A nanobody against the helical face of a MazG catalytic core protein

The surface that the binder covered was built mainly from helices, with one short loop at its edge, and it set a greasy strip of leucines and a phenylalanine among many charged side chains. It belonged to the NTP pyrophosphohydrolase MazG putative catalytic core domain-containing protein; MazG enzymes hydrolyse nucleoside triphosphates. The binder was a nanobody, which reached this surface with its three loops (CDR1, CDR2 and CDR3) and part of its framework. Every structure was computed, and each effect reported here rests on how a structure prediction model rated the interface, not on a measurement.

Target sequence: MIGKELLEFIERENKRLNEHFHKDDSKKEVALLRLAKLTEEVGEVSDELLKSFYYARKHKLEKGNNLDIEIADVIIVTLLLAKNMNVDIDKALREKIKNIEAREY
Starting nanobody sequence: QVQLQESGGGLVQAGGSLRLSCAASGIIRRPAAMAWYRQTPGKQRERIAIILIGGITFYVDSVKGRFTISRDDAKNTMYLQMNSLIPEDTAVYYCNLRQYDGVDLDDFWGRGTQVTVSS

This is the structural model for those sequences.
């Protein structure tokens, strides 16, 4: 479900961030700091999306758009939070997808 | 740049109370955490209280039940209410603010304020 290369990056980045920024922080405190980061990144996604609707379509094409990068940031921070809390994200995704696919609309 | 200014320190008798304030100014987006540290001569700074997203707080055991961290987001000010003070609480108290700048989690520090608890 989630690629092994991405999960290995998250493992390495989790260790690197903890060693550099979280020397005094407990596991719970790191989780709350990453939650704060996640809300910031969601805000950046919102800002990029709203910019694309606010400006004329021609100007949107000329100016470029950072939506893809901001969405990637949300995913990476979410995976860092999951890693910090020992969430098995592959298992959680598999179970959630199965439940969603069983829904009748 | 963020600037922090502590106030409210001083001399107090054991059993007394003090309230420290930390006013933040400059470029403040949305602090990820604010905290109080203290330092006695010859020792490393010790974080004693932290307030995080949702108003969630943590304390070291030596101050639990006696100290309360809080913040007023409208004033960009954090407080430390210190009750039942003992001589071992004598230290320089530092305000700390942490906020993200991209991937970096930046730390900002005040100058410190002295608290002296006499027996």
């Amino acid at each position: 479900m989630i690629g092994k290369e991405l999960l290995e990056f998250i493992e390495r980045e989790n260790k690197r961030l903890n060693e550099h920024f979280h020397k005094d922080d407990s596991k719970k405190e790191v989780a709350l700091l990453r939650l704060a980061k996640l809300t910031e990144e969601v805000g950046e996604v919102s800002d990029e999306l709203l910019k694309s609707f606010y400006y004329a379509r021609k100007h949107k094409l000329e100016k470029g758009n950072n939506l893809d990068i901001e969405i990637a940031d949300v995913i990476i921070v979410t995976l860092l939070l999951a890693k910090n809390m020992n969430v098995d994200i592959d298992k959680a995704l598999r179970e959630k997808i199965k439940n969603i696919e069983a829904r009748e609309y | 740049q963020v600037q922090l200014q502590e106030s409210g320190g001083g001399l107090v008798q054991a059993g007394g109370s003090l309230r420290l304030s930390c006013a933040a100014s400059g470029i403040i987006r949305r602090p990820a955490a604010m905290a109080w540290y203290r330092q006695t001569p010859g020792k490393q700074r010790e974080r004693i209280a932290i307030i995080l997203i949702g108003g969630i707080t943590f304390y070291v055991d030596s101050v639990k039940g006696r100290f309360t961290i809080s913040r007023d987001d409208a004033k960009n000010t954090m407080y430390l209410q210190m009750n039942s003070l003992i001589p071992e609480d004598t230290a320089v108290y530092y305000c700390n603010l942490r906020q993200y700048d991209g991937v970096d989690l930046d730390d900002f520090w005040g100058r410190g304020t002295q608290v002296t608890v006499s027996s």

Residues are numbered sequentially along each chain as shown, not by an antibody scheme. In the starting model, the binder's framework Arg47 formed salt bridges with the target's Asp25 and Glu29. From CDR2, Leu52, Ile53, Ile56 and Phe58 gathered around the target's Leu32. From CDR3, Arg98 paired with the target's Asp25 and hydrogen-bonded to the backbone of its Phe21, Tyr100 hydrogen-bonded to the backbone of its Leu33, and Leu105 lay against both of those residues. Each mutant below was built on the current lead, which was replaced only when a mutant was predicted to bind better.

With R29K + D104N in place, predicted binding to the target was stronger than for the starting design, and both swaps were carried forward. In CDR1, Arg29 had made no steady contact, whereas Lys29 formed a salt bridge with the target's Glu40, a natural match of opposite charges. In CDR3, Asn104 sat more loosely against the target's Phe21 than Asp104 had. The two swaps came together, so the gain could not be assigned to either.

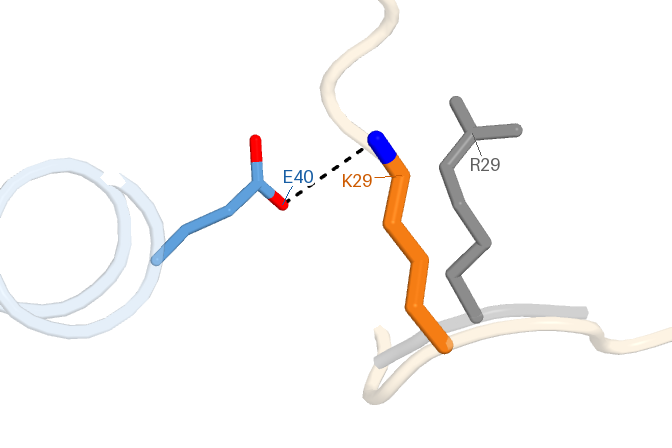
R29K in close-up beside the target's Glu40, with the old side chain in gray, the new one in orange and the target in blue. Only one of the repeated predictions is pictured each time, with dashes for its possible hydrogen bonds; the text counts only contacts that most of the models share.

According to the structural model, L52V + G102D decreased binding to the target, and the current lead stayed. In CDR2, Leu52 had touched the target's Leu32 and Leu33; the shorter Val52 kept only Leu32, which may have cost greasy contact. In CDR3, Asp102 preserved the backbone hydrogen bond that Gly102 made to the target's Lys37, so that contact did not account for the drop.

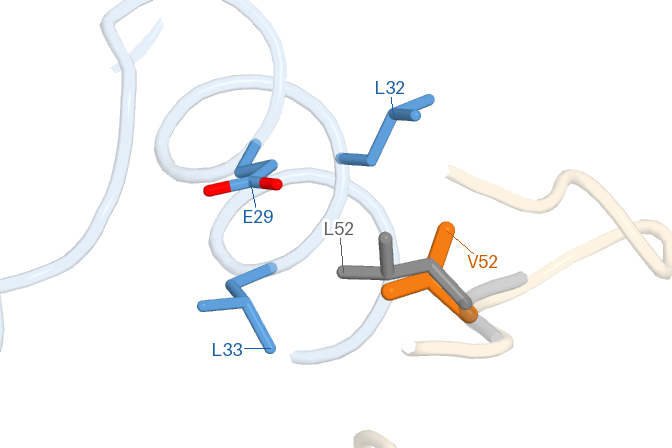
L52V in close-up, with the target's Glu29, Leu32 and Leu33.

Incorporating R98L + Y100I, both in CDR3, was predicted to reduce affinity by a large margin. Arg98 had supplied the salt bridge to the target's Asp25 and Tyr100 the hydrogen bond to the backbone of its Leu33. Neither leucine nor isoleucine has a side chain that can do this, which probably contributed. The model could not place the mutant reliably, so its new contacts remain unknown.

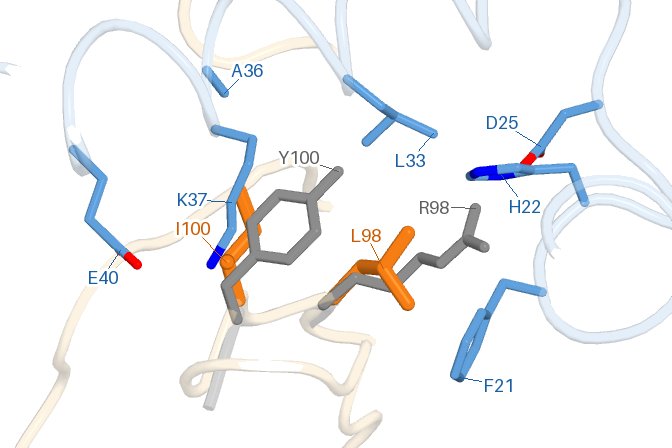
R98L + Y100I laid onto the earlier design's pose, near the target's Phe21, Asp25, Leu33 and Lys37.

The K29R + F58M mutant was compared with the current lead, and its predicted binding was judged worse. Arg29 kept the salt bridge to the target's Glu40 but lost the closer packing that Lys29 had there. In CDR2, Phe58 had covered the target's Lys28, Glu29 and Leu32, and Met58 no longer reached Leu32. Loss of the flat aromatic ring may have mattered, although the two effects could not be separated.

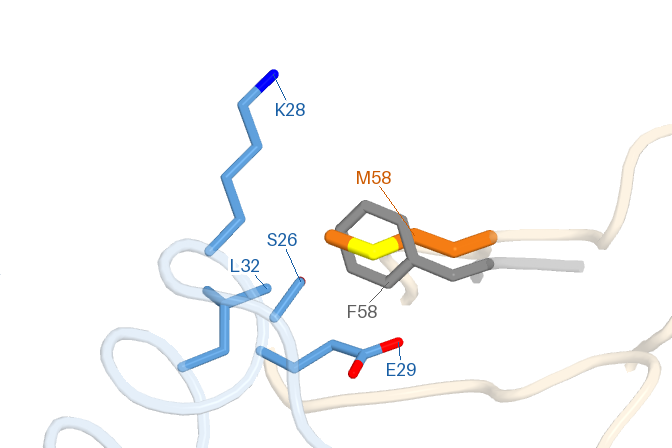
F58M in close-up, with the target's Ser26, Lys28, Glu29 and Leu32.

The predicted binding call for I50T + F58Y, both in CDR2, was a loss. Position 50 lay only at the fringe of the target's Glu29, and threonine did not change that. Tyr58 held on to Glu29 but gave up the target's Lys28 and Leu32. The added hydroxyl may have suited that partly greasy site poorly.

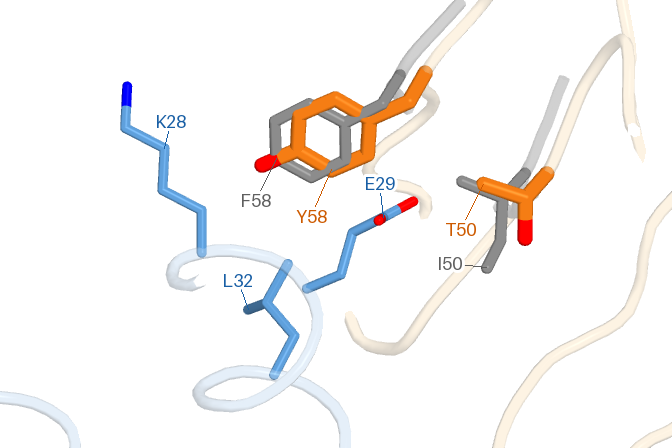
I50T + F58Y in close-up, with the target's Lys28, Glu29 and Leu32.

L52F + I56S probably impaired binding severely, according to the prediction. Phe52 kept the target's Leu32 and Leu33 and added Glu29, and Ser56 still touched Leu32. Neighboring Ile53, however, lost its contacts with the target's Leu32 and Leu35. Small, polar serine was probably a poor substitute for isoleucine beside leucines, but the larger phenylalanine could also have contributed.

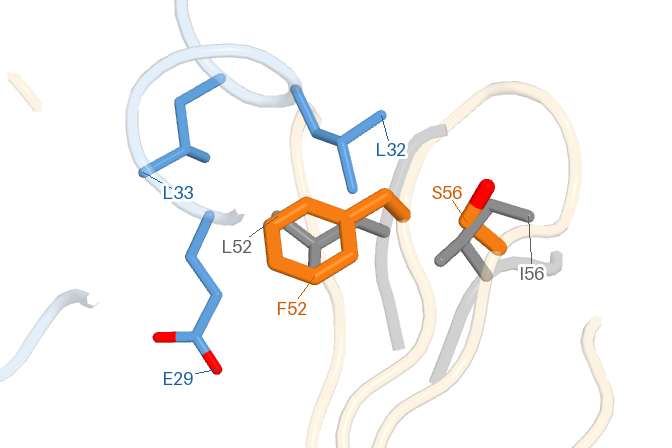
L52F + I56S in close-up, with the target's Glu29, Leu32 and Leu33.

With I50W + F58Y in place, predicted binding to the target was far weaker than for the current lead. On paper little was lost: Trp50 packed against the target's Glu29, where Ile50 had hardly reached, and Tyr58 kept all three of the contacts made by Phe58. The listed contacts therefore do not explain the result. Crowding by the bulky tryptophan is one possibility.

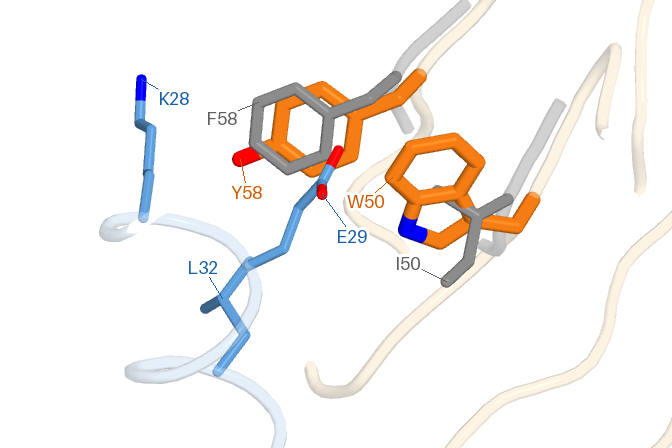
I50W + F58Y in close-up, with the target's Lys28, Glu29 and Leu32.

According to the structural model, R98F + Y100F strongly decreased binding to the target. Phenylalanine at 98 has no charge to offer the target's Asp25, and at 100 it keeps tyrosine's ring but lacks the hydroxyl needed to hydrogen-bond to the backbone of Leu33. Those missing polar groups probably hurt. Again the mutant had no dependable predicted placement.

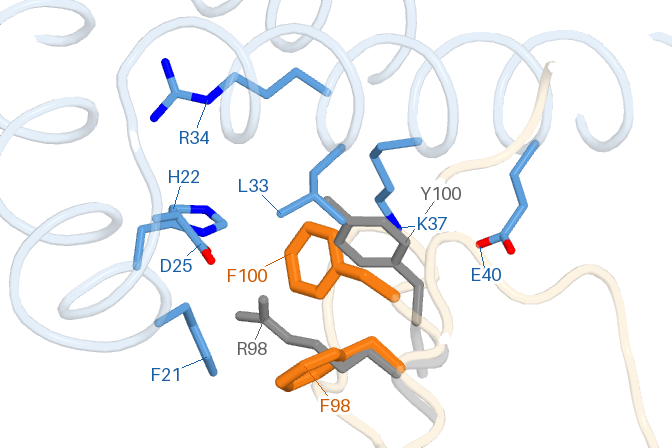
R98F + Y100F laid onto the earlier design's pose, near the target's Phe21, Asp25, Leu33 and Lys37.

Incorporating I50N + V103L was predicted to boost affinity, and both swaps joined the current lead. In CDR2, Asn50 formed a hydrogen bond with the target's Glu29, which Ile50 could not. In CDR3, Val103 had sat at the margin of the interface, while Leu103 packed against the target's Glu13, Leu17 and Leu80. Its extra length probably let it fill a greasy spot, though this mutant alone did not show which swap mattered more.

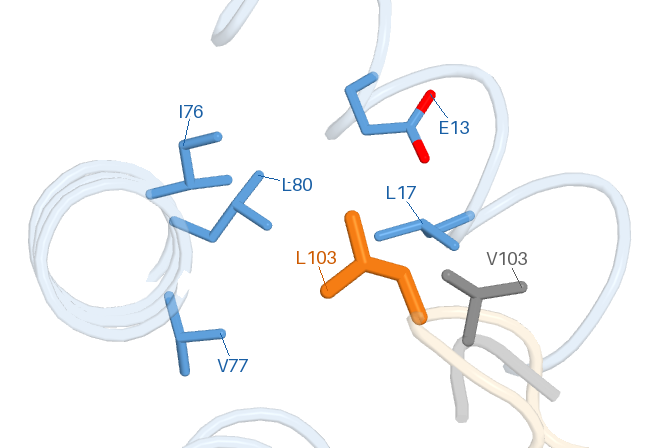
V103L in close-up, with the target's Glu13, Leu17, Ile76, Val77 and Leu80.

The L52F + F58Y mutant was set against this new lead, and its predicted binding was judged worse. Phe52 again gained the target's Glu29, while Tyr58 lost Lys28. Losses also appeared farther off: Tyr37 no longer hydrogen-bonded to the target's Asp24, Asn104 to its Arg16, and Leu103 let go of its Leu80. The larger ring at 52 may have shifted the binder slightly, at the expense of those contacts.

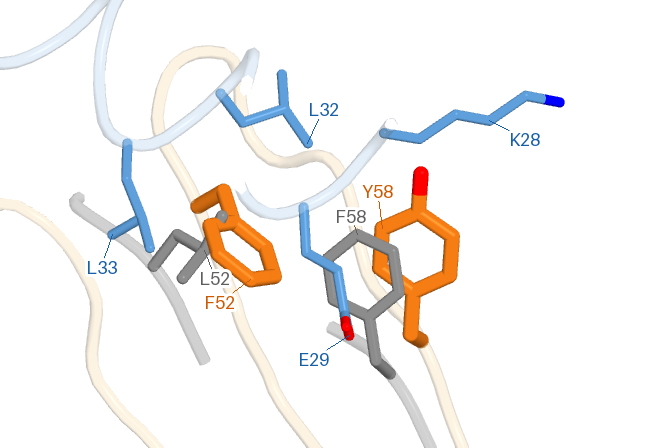
L52F + F58Y in close-up, with the target's Lys28, Glu29, Leu32 and Leu33.

The predicted binding call for I28T + M34L, both in CDR1, was no change, and the current lead stayed. Neither position made a steady contact with the target before or after the swaps. That probably explains the indifference, since the direct interface had nothing to gain or lose there.

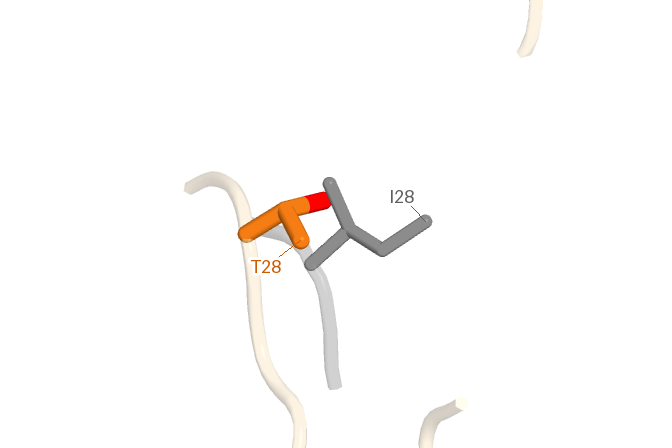
I28T in close-up, with no target residue near enough to be drawn.

A32M + N104I probably impaired binding badly, by the model's estimate. In CDR1, Met32 gained the target's Ala36, but Lys29 lost its salt bridge with the target's Glu40 and Phe58 its hold on Leu32. In CDR3, Ile104 still lay on the target's Phe21 but could not keep Asn104's hydrogen bond to Arg16. The long methionine may have pushed its surroundings out of place; the share due to each swap is unknown.

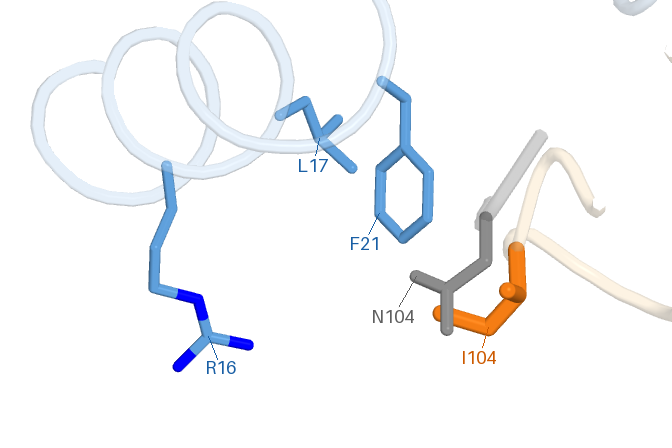
N104I in close-up, with the target's Arg16, Leu17 and Phe21.

With I28T + N50I in place, predicted binding was about the same as for the current lead. Thr28 again touched nothing. Ile50 gave up the hydrogen bond to the target's Glu29, yet the prediction hardly moved. That bond therefore probably added little, and most of the earlier gain from I50N + V103L more likely came from Leu103.

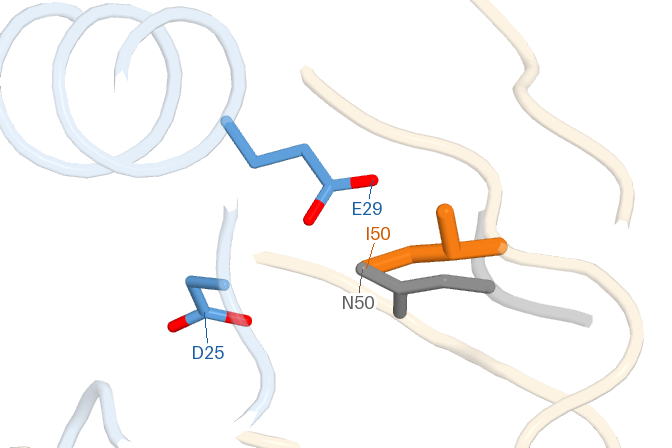
N50I in close-up, with the target's Asp25 and Glu29.

According to the structural model, F58I + N104V decreased binding to the target. Ile58 kept the target's Lys28 and Glu29 but lost Leu32, and Val104 kept Phe21 but lost the hydrogen bond to Arg16. Leu103 also came away from the target's Glu13. A nonpolar side chain at 104 cannot replace asparagine's hydrogen bond, a likely part of the cost.

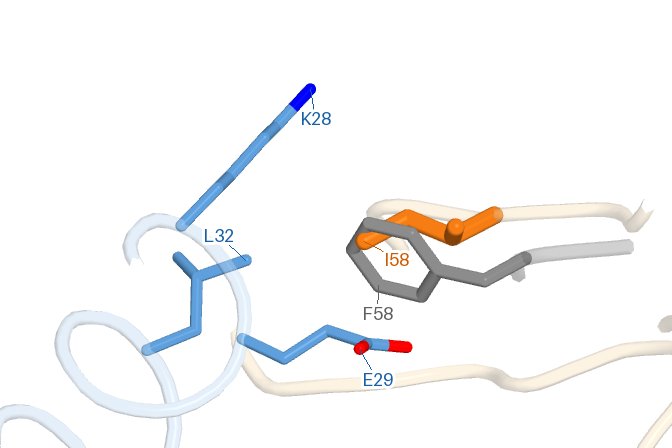
F58I in close-up, with the target's Lys28, Glu29 and Leu32.

Incorporating L52N + L105W was predicted to reduce affinity greatly. Leu52 had rested on the target's Leu32 and Leu33, and Leu105 on its Phe21 and Leu33. Polar asparagine was probably ill suited to the first site, while tryptophan was much larger than the leucine it replaced at the second. The model gave no trustworthy arrangement for this mutant, so neither swap could be singled out.

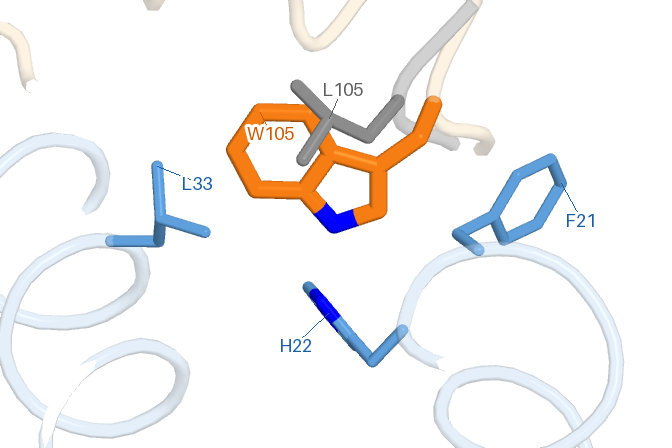
L105W laid onto the earlier design's pose, with the target's Phe21, His22 and Leu33.

The I56W + N104V mutant was rated against the current lead, and its predicted binding was judged worse. Trp56 kept the target's Leu32 and added Lys28, but Val104 once more lost the hydrogen bond to Arg16. In CDR3, Leu103 lost the target's Glu13 and Leu105 its Leu33. The added bulk at 56 evidently did not make up for these losses in the model.

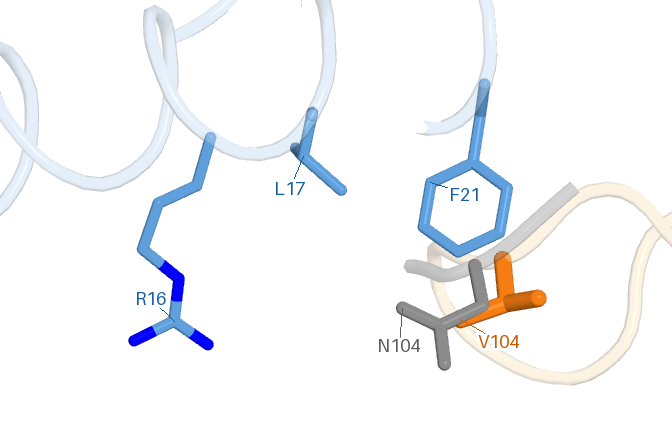
N104V in close-up, with the target's Arg16, Leu17 and Phe21.

The predicted binding call for R98Y + L105R was a heavy loss. Tyr98 lacked the positive charge that had paired with the target's Asp25, while Arg105 put a charge where leucine had covered the target's Phe21 and Leu33. Exchanging charge and grease in this way probably suited neither site. The mutant's placement was too uncertain to read new contacts from it.

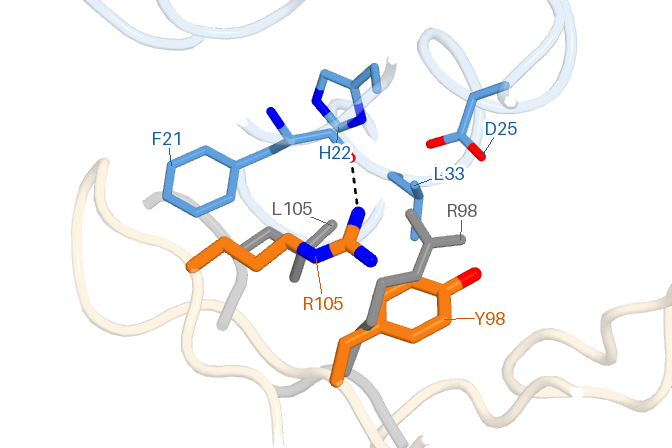
R98Y + L105R in close-up, with the target's Phe21, His22, Asp25 and Leu33.

Y100P + G102N probably impaired binding severely, as predicted. Pro100 still touched the target's Lys37 and added Glu40, but it has no hydroxyl to hydrogen-bond to the backbone of Leu33. Asn102 lost the backbone hydrogen bond to Lys37, though neighboring Asp101 gained one. Arg98 also lost its bond to the backbone of Phe21. Rigid proline may have reshaped the loop.

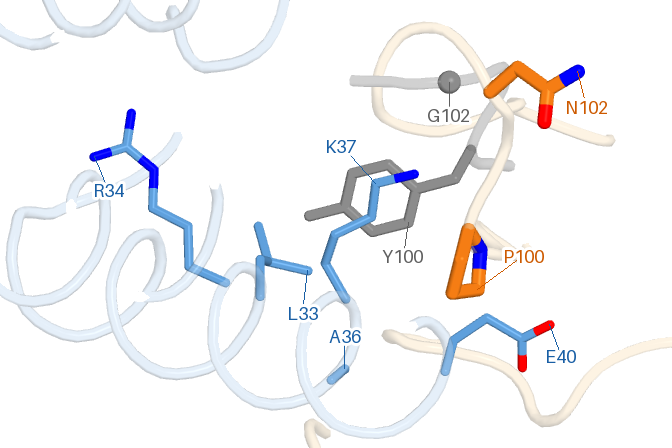
Y100P + G102N in close-up, with the target's Leu33, Lys37 and Glu40.

With K29E + Y100D in place, predicted binding was far weaker than for the current lead. Glu29 lost the salt bridge with the target's Glu40. Asp100 gained one with Lys37 but sat close to the like-charged Glu40, and Leu103 lost all its packing. The binder's Arg30 formed new salt bridges with the target's Glu40 and Glu44, which did not compensate. Added negative charge near Glu40 was probably unfavorable.

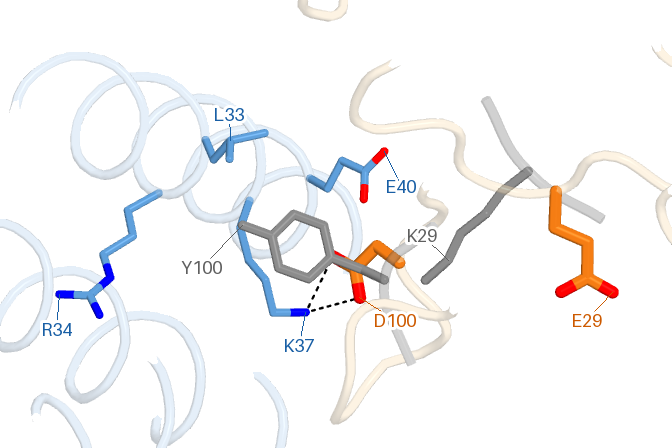
K29E + Y100D in close-up, with the target's Leu33, Arg34, Lys37 and Glu40.

The best design overall was therefore the lead carrying R29K, I50N, V103L and D104N. Its binding was predicted to be far stronger than that of the starting nanobody, with a confidently modelled interface.

Best design sequence: QVQLQESGGGLVQAGGSLRLSCAASGIIKRPAAMAWYRQTPGKQRERIANILIGGITFYVDSVKGRFTISRDDAKNTMYLQMNSLIPEDTAVYYCNLRQYDGLNLDDFWGRGTQVTVSS

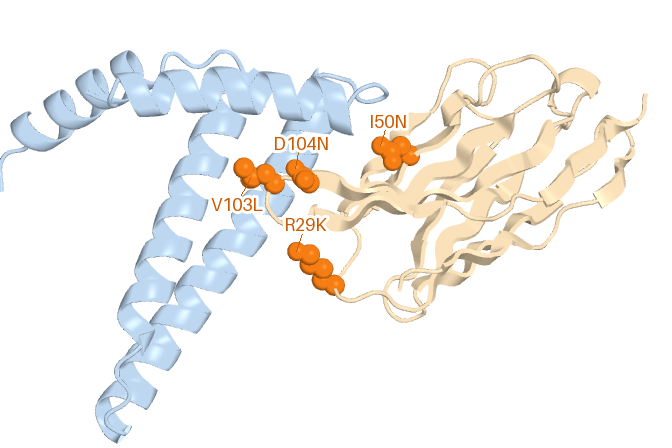
The whole complex, with the target in pale blue, the binder in pale orange and the side chains that differ from the start as orange spheres.

For this target, the predictions favored a binder that matches charge at the rim and grease along the leucine strip. In CDR3, they favored arginine at 98, facing the target's Asp25, and tyrosine at 100, whose ring and hydroxyl serve Lys37 and the backbone of Leu33. Every replacement tried at either position came with a large predicted loss, though always alongside a second swap. Leucine suited 105, and leucine at 103, which reached the target's Leu17 and Leu80, was the likeliest source of the second gain. Asparagine at 104 could bond to Arg16, and both nonpolar replacements did worse in company. Glycine at 102 offered its backbone to Lys37.

In CDR2, leucine at 52, isoleucine at 56 and phenylalanine at 58 served the surface around Leu32; smaller, larger or more polar substitutes all appeared in weaker mutants, never alone. Lysine at 29 suited Glu40, and an acidic residue there is best avoided. Position 50 accepted isoleucine or asparagine about equally, whereas tryptophan there is a risk. Positions 28 and 34, away from the target, offered little to gain. Arg47, paired with Asp25 and Glu29, was never varied, so its importance is inferred from its contacts alone.